The target was an archaeal 4-vinyl reductase (4VR) domain-containing protein, with the sequence: MKFVKLSQSEFEEIRKLYEGVMSQACYGLFFREGMILGEEMGKIAAQEPEKYFEICANLLRARGWVDNIVFQETTAVAEGSIEIGAQADGATCHRLRGIVRRIYELQTHRRLHCEEIECVSKGDRHCVFKLEQVRGE

The starting binder was a nanobody, numbered here sequentially along its chain: QVQLQESGGGLVQAGGSLRLSCAASGNIDSRFNMGWYRQAPGKEREFVAGIVYDYPDYADSVKGRFTISRDNAKNTVYLQMNSLKPEDTAVYYCAAYNSGGSKTYWGQGTQVTVSS

Co-folded model of the target and the binder:
Amino acid sequence: MKFVKLSQSEFEEIRKLYEGVMSQACYGLFFREGMILGEEMGKIAAQEPEKYFEICANLLRARGWVDNIVFQETTAVAEGSIEIGAQADGATCHRLRGIVRRIYELQTHRRLHCEEIECVSKGDRHCVFKLEQVRGE
Amino acid sequence: QVQLQESGGGLVQAGGSLRLSCAASGNIDSRFNMGWYRQAPGKEREFVAGIVYDYPDYADSVKGRFTISRDNAKNTVYLQMNSLKPEDTAVYYCAAYNSGGSKTYWGQGTQVTVSS
């Protein structure tokens, strides 16, 4: 299995390229990319169900998405997200939001909404993701 | 290597309040997810409330009535239970685990009984 390493600054410049071409439309694509990545991590973690969230957290750390992440019942709290940037007027961790949503969906077997309700990019202390069940299924 | 000690349970009339405490000892850091579960007779253990750093999380059945808080200097988590109902009667367990841990640490439980 081959991996590619990108620096945080290289990742940032690639993000700026997409924003320049697509404006805010790229954020939905970043989220959908995150859903794909979360699916793959969740499948790995599901091989040891009693360690599911531990393995997800280890994968996110090992692959450089976060310095740390803690999964609660309906909230995930992340430190050092690769997607944080300079002061922004909104949350920026679009791929991580998709990863988190899918990790929770695979474990709970429910369709969820995931919002980044706090983000270091807009001055908060942590990146915080809130999960809510989608009404009507 | 985490040990949890609950206190504050007891008998209270409906509409009353109780405050539960859970003191953690051992190698605790701010990344532990700590909180409360409860188990009524004949039912499965259910989530009540949890907290990581200053970010609380609640079961729908207790929102607006229960408040979780943390005193990091004392490694202690509190559950303020207001407007108690007979259906809140259960053994309340303190729980802790980190996001990378495979093991949940449990306290021995404290009984809360709400009489009508």

All structures and effects described below came from computation, and none was measured experimentally.

The first design combined Y53F and D54R in CDR2 with Y97R in CDR3. Y53 had rested against target V77, E79 and H126 and hydrogen-bonded to E79, while D54 and Y97 had only grazed target R125 and F71, respectively. The modelled interaction became stronger, and this design became the parent, the best so far and the basis for further substitutions. F53 kept the ring contacts without the hydrogen bond, R54 found no stable partner, and R97 remained marginal. The contacts did not explain the gain, and no single substitution could be credited.

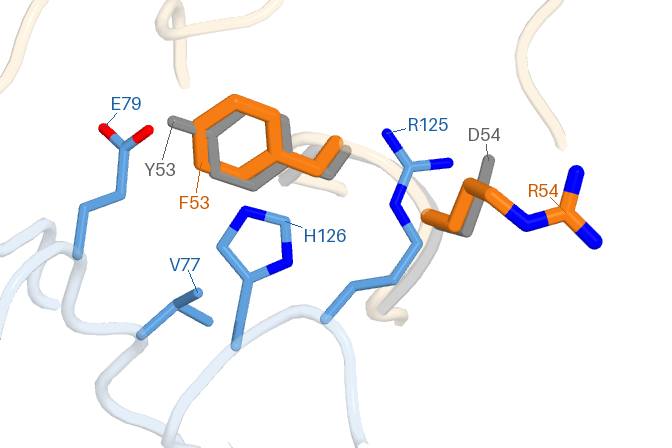
Y53F and D54R near target V77, E79, R125 and H126, with old side chains in gray, new ones in orange and target residues in blue. Throughout, dashed lines are the polar contacts of just the one model drawn; the discussion ignores those that don't recur across predictions.

Y55S replaced a CDR2 tyrosine that lay against target V77, E118, H126 and V128, hydrogen-bonded to E118 and H126, and bonded through its backbone to Q72. Predicted affinity fell. Serine retained only the Q72 bond and the V77 contact, and was probably too short to reach the rest. Elsewhere, binder Y37 and I51 gained hydrogen bonds, but S102 lost one and R54 approached the like-charged target R125.

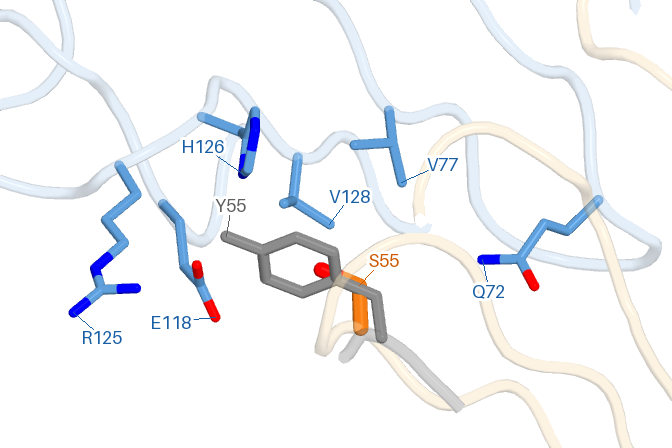
Y55S with target Q72, V77, E118, R125, H126 and V128.

P56L altered the next CDR2 residue, which made only light contact with target Q72 and T75. The substitution was predicted to be severely damaging, and the binder could no longer be placed reliably. Such light contacts did not account for this; the rigid proline may have held the loop in shape for its neighbors Y55 and D57.

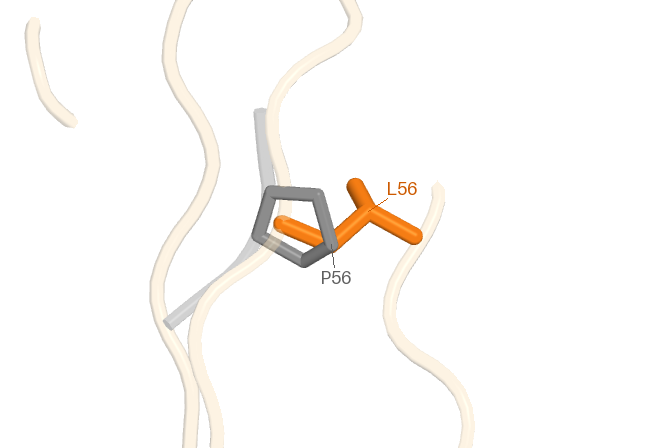
P56L, with no target residue near enough to be drawn.

V52I and R54D in CDR2 were combined with S102G in CDR3. In the parent, V52 sat against target V70, Q72 and V77, R54 had no consistent contact, and the S102 backbone hydrogen-bonded to target E54. This design was a far poorer predicted binder, with no dependable binding mode. Crowding by isoleucine, the charge reversal or a looser CDR3 could each have contributed.

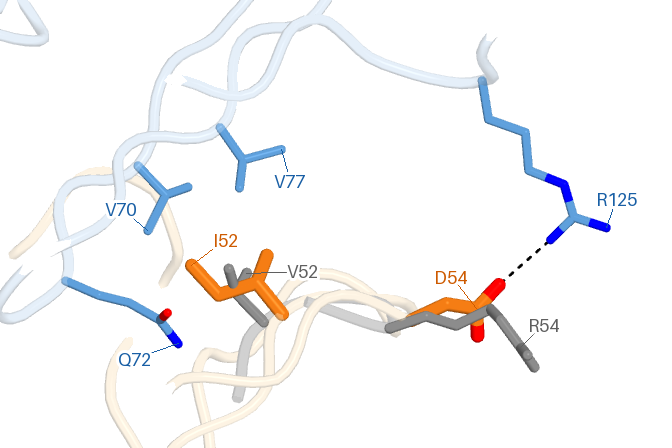
V52I and R54D with target V70, Q72, V77 and R125.

F53T exchanged the CDR2 ring that covered target V77, E79 and H126 for a small polar side chain. The modelled interaction weakened. Threonine made no lasting contact, and the binder shifted. Binder Y37 and R97 picked up target E73, but the salt bridge from binder R31 to target E79 was lost, as were V52's contact with target V77 and Y55's bond to target E118. The ring therefore seemed to help seat the surrounding residues.

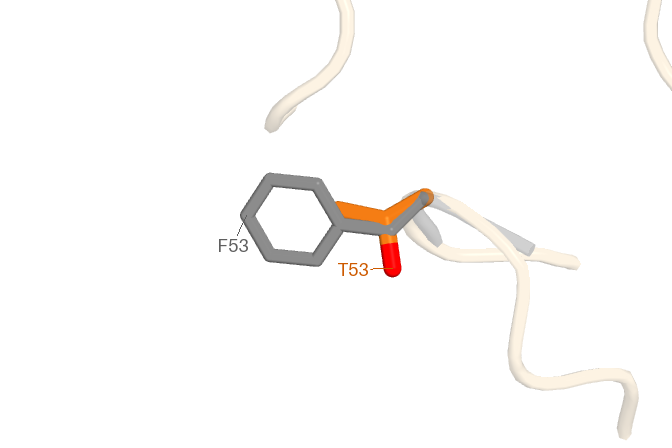
F53T, with the old binder laid onto the new pose and no target residue within drawing range.

D57G removed a CDR2 carboxylate that nestled against target Q72, E73 and T74. It had hydrogen-bonded to the backbone of E73, T74 and T75 and to the T74 side chain, and formed a salt bridge with target K130. Predicted affinity dropped steeply, and no credible complex emerged. Aspartate is well suited to accepting hydrogen bonds from the backbone amides of a turn, and glycine presumably left this anchor empty.

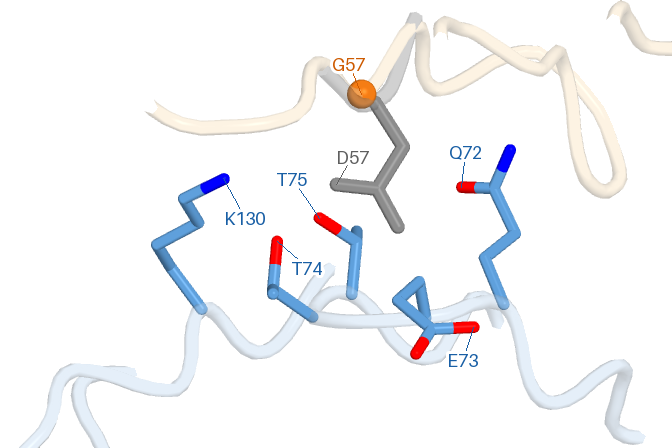
D57G, laid onto the parent's pose, with target Q72, E73, T74, T75 and K130.

Y55F deleted only the hydroxyl of the tyrosine that hydrogen-bonded to target E118 and H126 and contacted V77 and V128. It was predicted to diminish binding greatly, leaving the binder's position uncertain. Together with Y55S, this suggested that the site needed a hydroxyl held at the end of a ring. The contacts did not reveal why phenylalanine fared worse than serine.

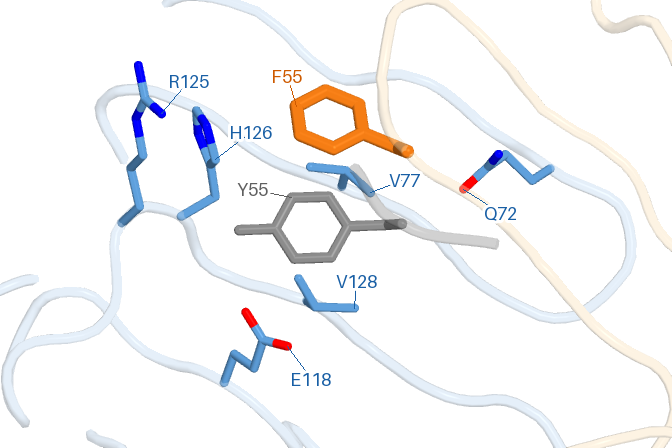
Y55F with target Q72, V77, E118, R125, H126 and V128.

I51L changed the branching of a CDR2 residue that just brushed target Q72. The result was a poorer predicted binder. Leucine brushed Q72 in the same way, but binder R31 lost its salt bridge to target E79. The effect may have been indirect, through the way the binder's loops were supported.

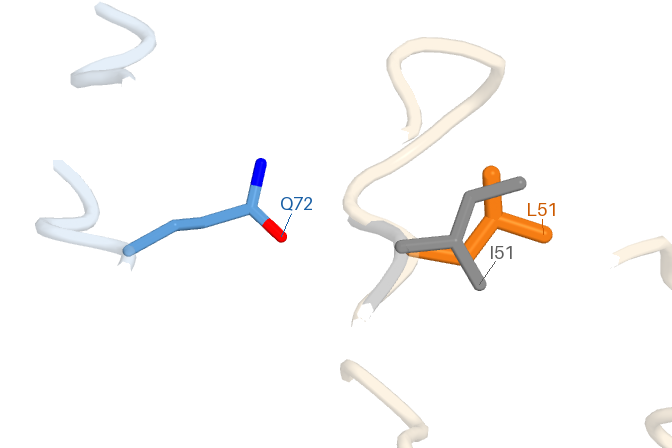
I51L beside target Q72.

G100N added a side chain at a CDR3 position that had scarcely reached target E54. This was predicted to boost binding, and the design became the parent. N100 lay against E54 and A57 on the target helix and hydrogen-bonded to the backbone of target I69 and F71, although binder V52 lost contact with target V77. An amide can both donate and accept hydrogen bonds, which probably suited the exposed strand edge.

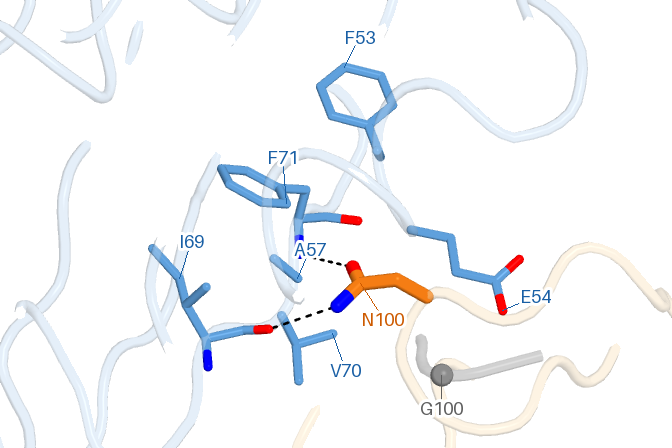
G100N, with the old binder laid onto the new pose, among target F53, E54, A57, I69, V70 and F71.

R31N replaced the CDR1 arginine that formed a salt bridge with target E79. The modelled interaction became much weaker. Asparagine only skimmed target N68 and E79, apparently lacking both the reach and the charge to engage the glutamate.

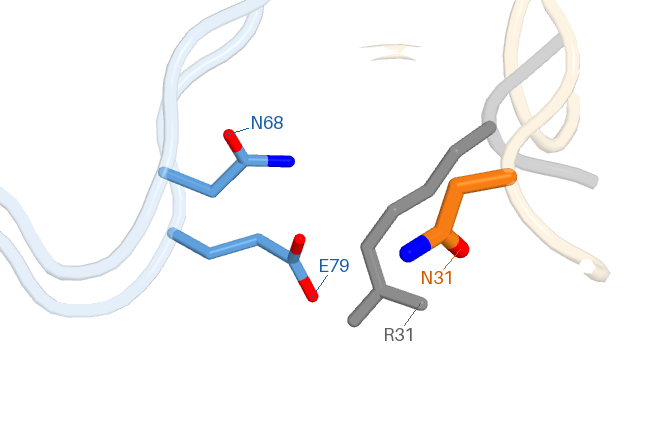
R31N with target N68 and E79.

R31T in CDR1 was combined with V52H and P56L in CDR2. R31 had paired with target E79, V52 had contacted target V70 and Q72, and P56 had lain at the fringe of target Q72 and T75. The combination was predicted to be highly damaging and gave no trustworthy placement. P56L had done this alone in an earlier parent, so the effects of the other two could not be judged.

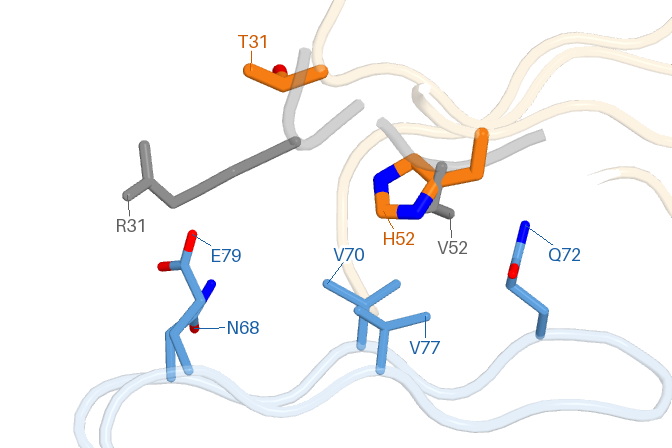
V52H and R31T with target N68, V70, Q72, V77 and E79.

N33V put a hydrophobic residue at a CDR1 position that had made glancing contact with target F71 and Q72. Predicted affinity rose, and the substitution was carried forward. V33 settled against Q72, the binder's I51 backbone hydrogen-bonded to that same residue, V52 regained target V77, and R97 bonded to the target F71 backbone. A compact nonpolar side chain probably let the surfaces fit more closely.

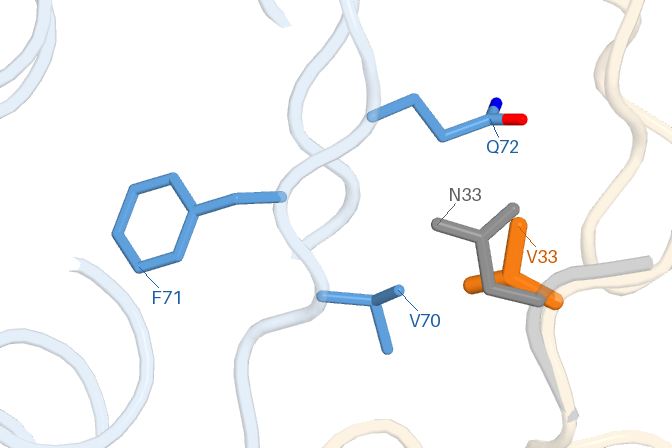
N33V with target V70, F71 and Q72.

The next design carried V33T in CDR1 with I51L and F53S in CDR2. V33 and the I51 backbone had both engaged target Q72, and F53 had covered target V77, E79 and H126. Predicted binding was sharply diminished. T33 and L51 made only faint contacts, S53 made no steady ones, and binder R31, V52 and Y55 lost the same interactions as with F53T. That resemblance pointed to the missing ring, although I51L had also been unfavorable alone and V33T was not isolated.

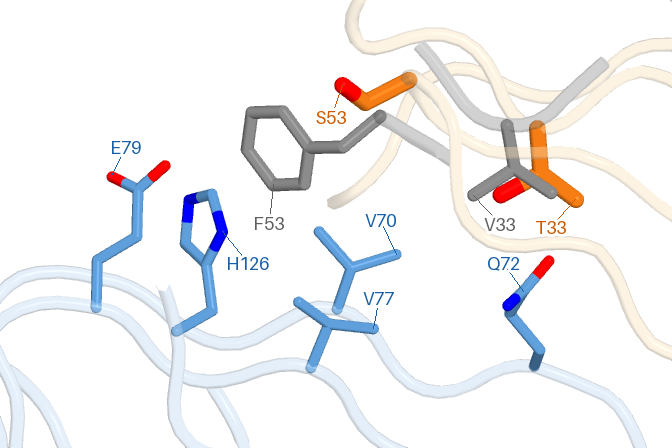
F53S and V33T with target V70, Q72, V77, E79 and H126.

V52L and D57T in CDR2 were introduced with S102T in CDR3. V52 had contacted target V70, Q72 and V77, D57 had held the target's E73–T75 backbone and K130, and S102 had touched target K51 and hydrogen-bonded to E54. Predicted affinity fell a long way, and the model gave no convincing arrangement. Loss of the carboxylate was a plausible cause, given D57G, but the other substitutions may have added to it.

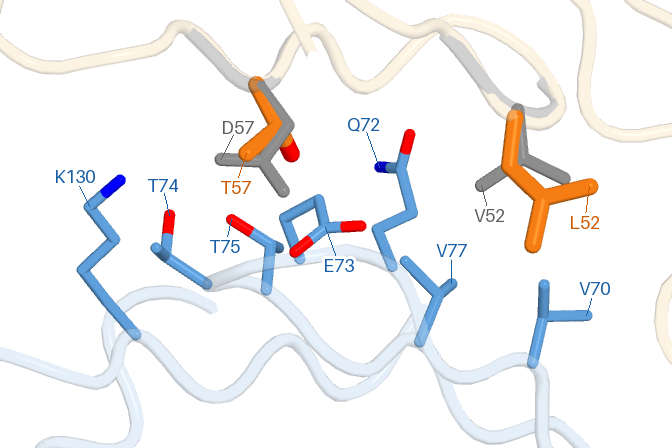
D57T and V52L, laid onto the parent's pose, with target V70, Q72, E73, T74, T75, V77 and K130.

R31N was then made in the parent containing V33, where R31 still paired with target E79. The modelled interaction weakened, though less drastically than before. N31 had no persistent partner, binder F53 lost contact with target E79, and Y55 lost its bond to target E118. The salt bridge thus appeared to matter in both backgrounds.

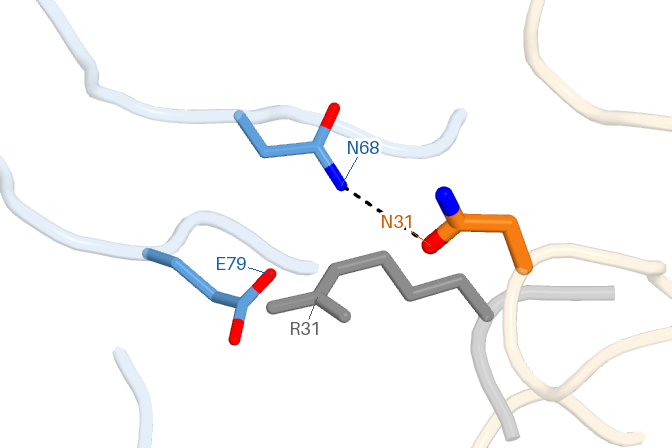
R31N in the V33 background, with target N68 and E79.

G101V replaced a CDR3 glycine that lay at the margin of target E54. The substitution was predicted to be advantageous and was retained. V101 itself hardly touched E54. Binder N100, however, gave up a hydrogen bond it had formed with target R61 and returned to E54 and the I69 and F71 backbone, while S99 loosened from target V70. Valine may have restricted the loop to a shape that positioned N100 well.

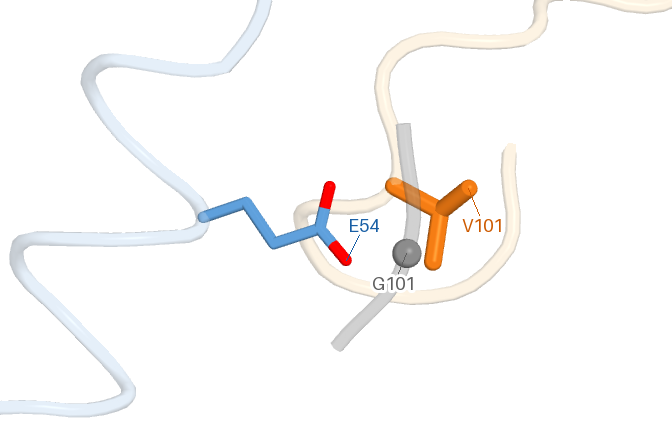
G101V beside target E54.

S99G removed a CDR3 side chain that by then made only slight contact with target I69 and V70. It was predicted to be tolerated, with essentially no change, and the parent was kept. Glycine still grazed V70, suggesting that the serine contributed little in this background.

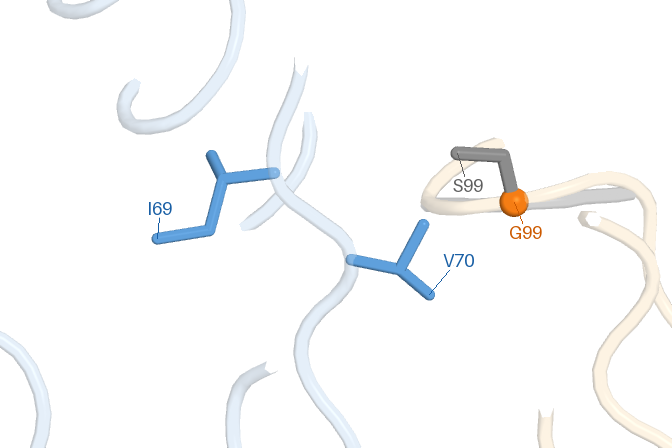
S99G with target I69 and V70.

The best design overall carried N33V, Y53F, D54R, Y97R, G100N and G101V. It had a confidently modelled interface and was a far better predicted binder than the starting nanobody.

Its sequence was: QVQLQESGGGLVQAGGSLRLSCAASGNIDSRFVMGWYRQAPGKEREFVAGIVFRYPDYADSVKGRFTISRDNAKNTVYLQMNSLKPEDTAVYYCAARNSNVSKTYWGQGTQVTVSS

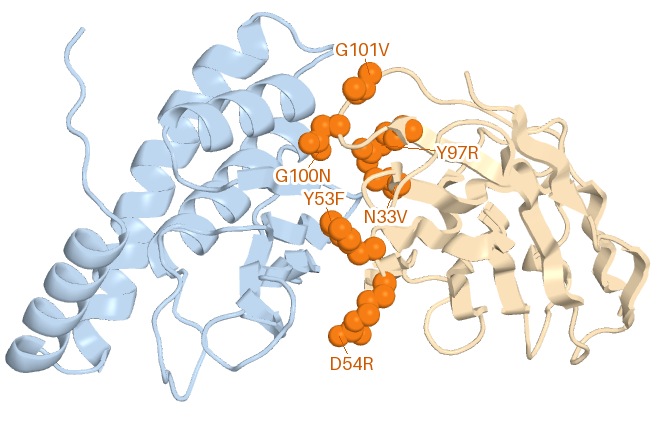
The whole final complex, with the target in pale blue, the binder in pale orange and side chains that differ from the start as orange spheres.

Taken together, the predictions favored an interface centered on CDR2. They called for an aromatic ring at binder position 53 over target V77, E79 and H126, a tyrosine at 55 reaching target H126, a proline at 56, and an aspartate at 57 for the target's E73–T75 backbone and K130. Isoleucine was preferred to leucine at 51. V52 fitted against target V70, Q72 and V77, although its replacements were tested only in combinations. In CDR1, the models favored arginine at 31 for target E79 and valine at 33 against target Q72. In CDR3, they favored asparagine at 100 for the target's I69 and F71 backbone and valine beside it at 101, while 99 accepted serine or glycine. R54 ultimately paired with target E118 and R97 with the target F71 backbone, but neither was assessed alone. The predictions argued against small polar residues at 53, removal of the Y55 hydroxyl or ring, leucine at 56, and loss of the charge at 31 or 57.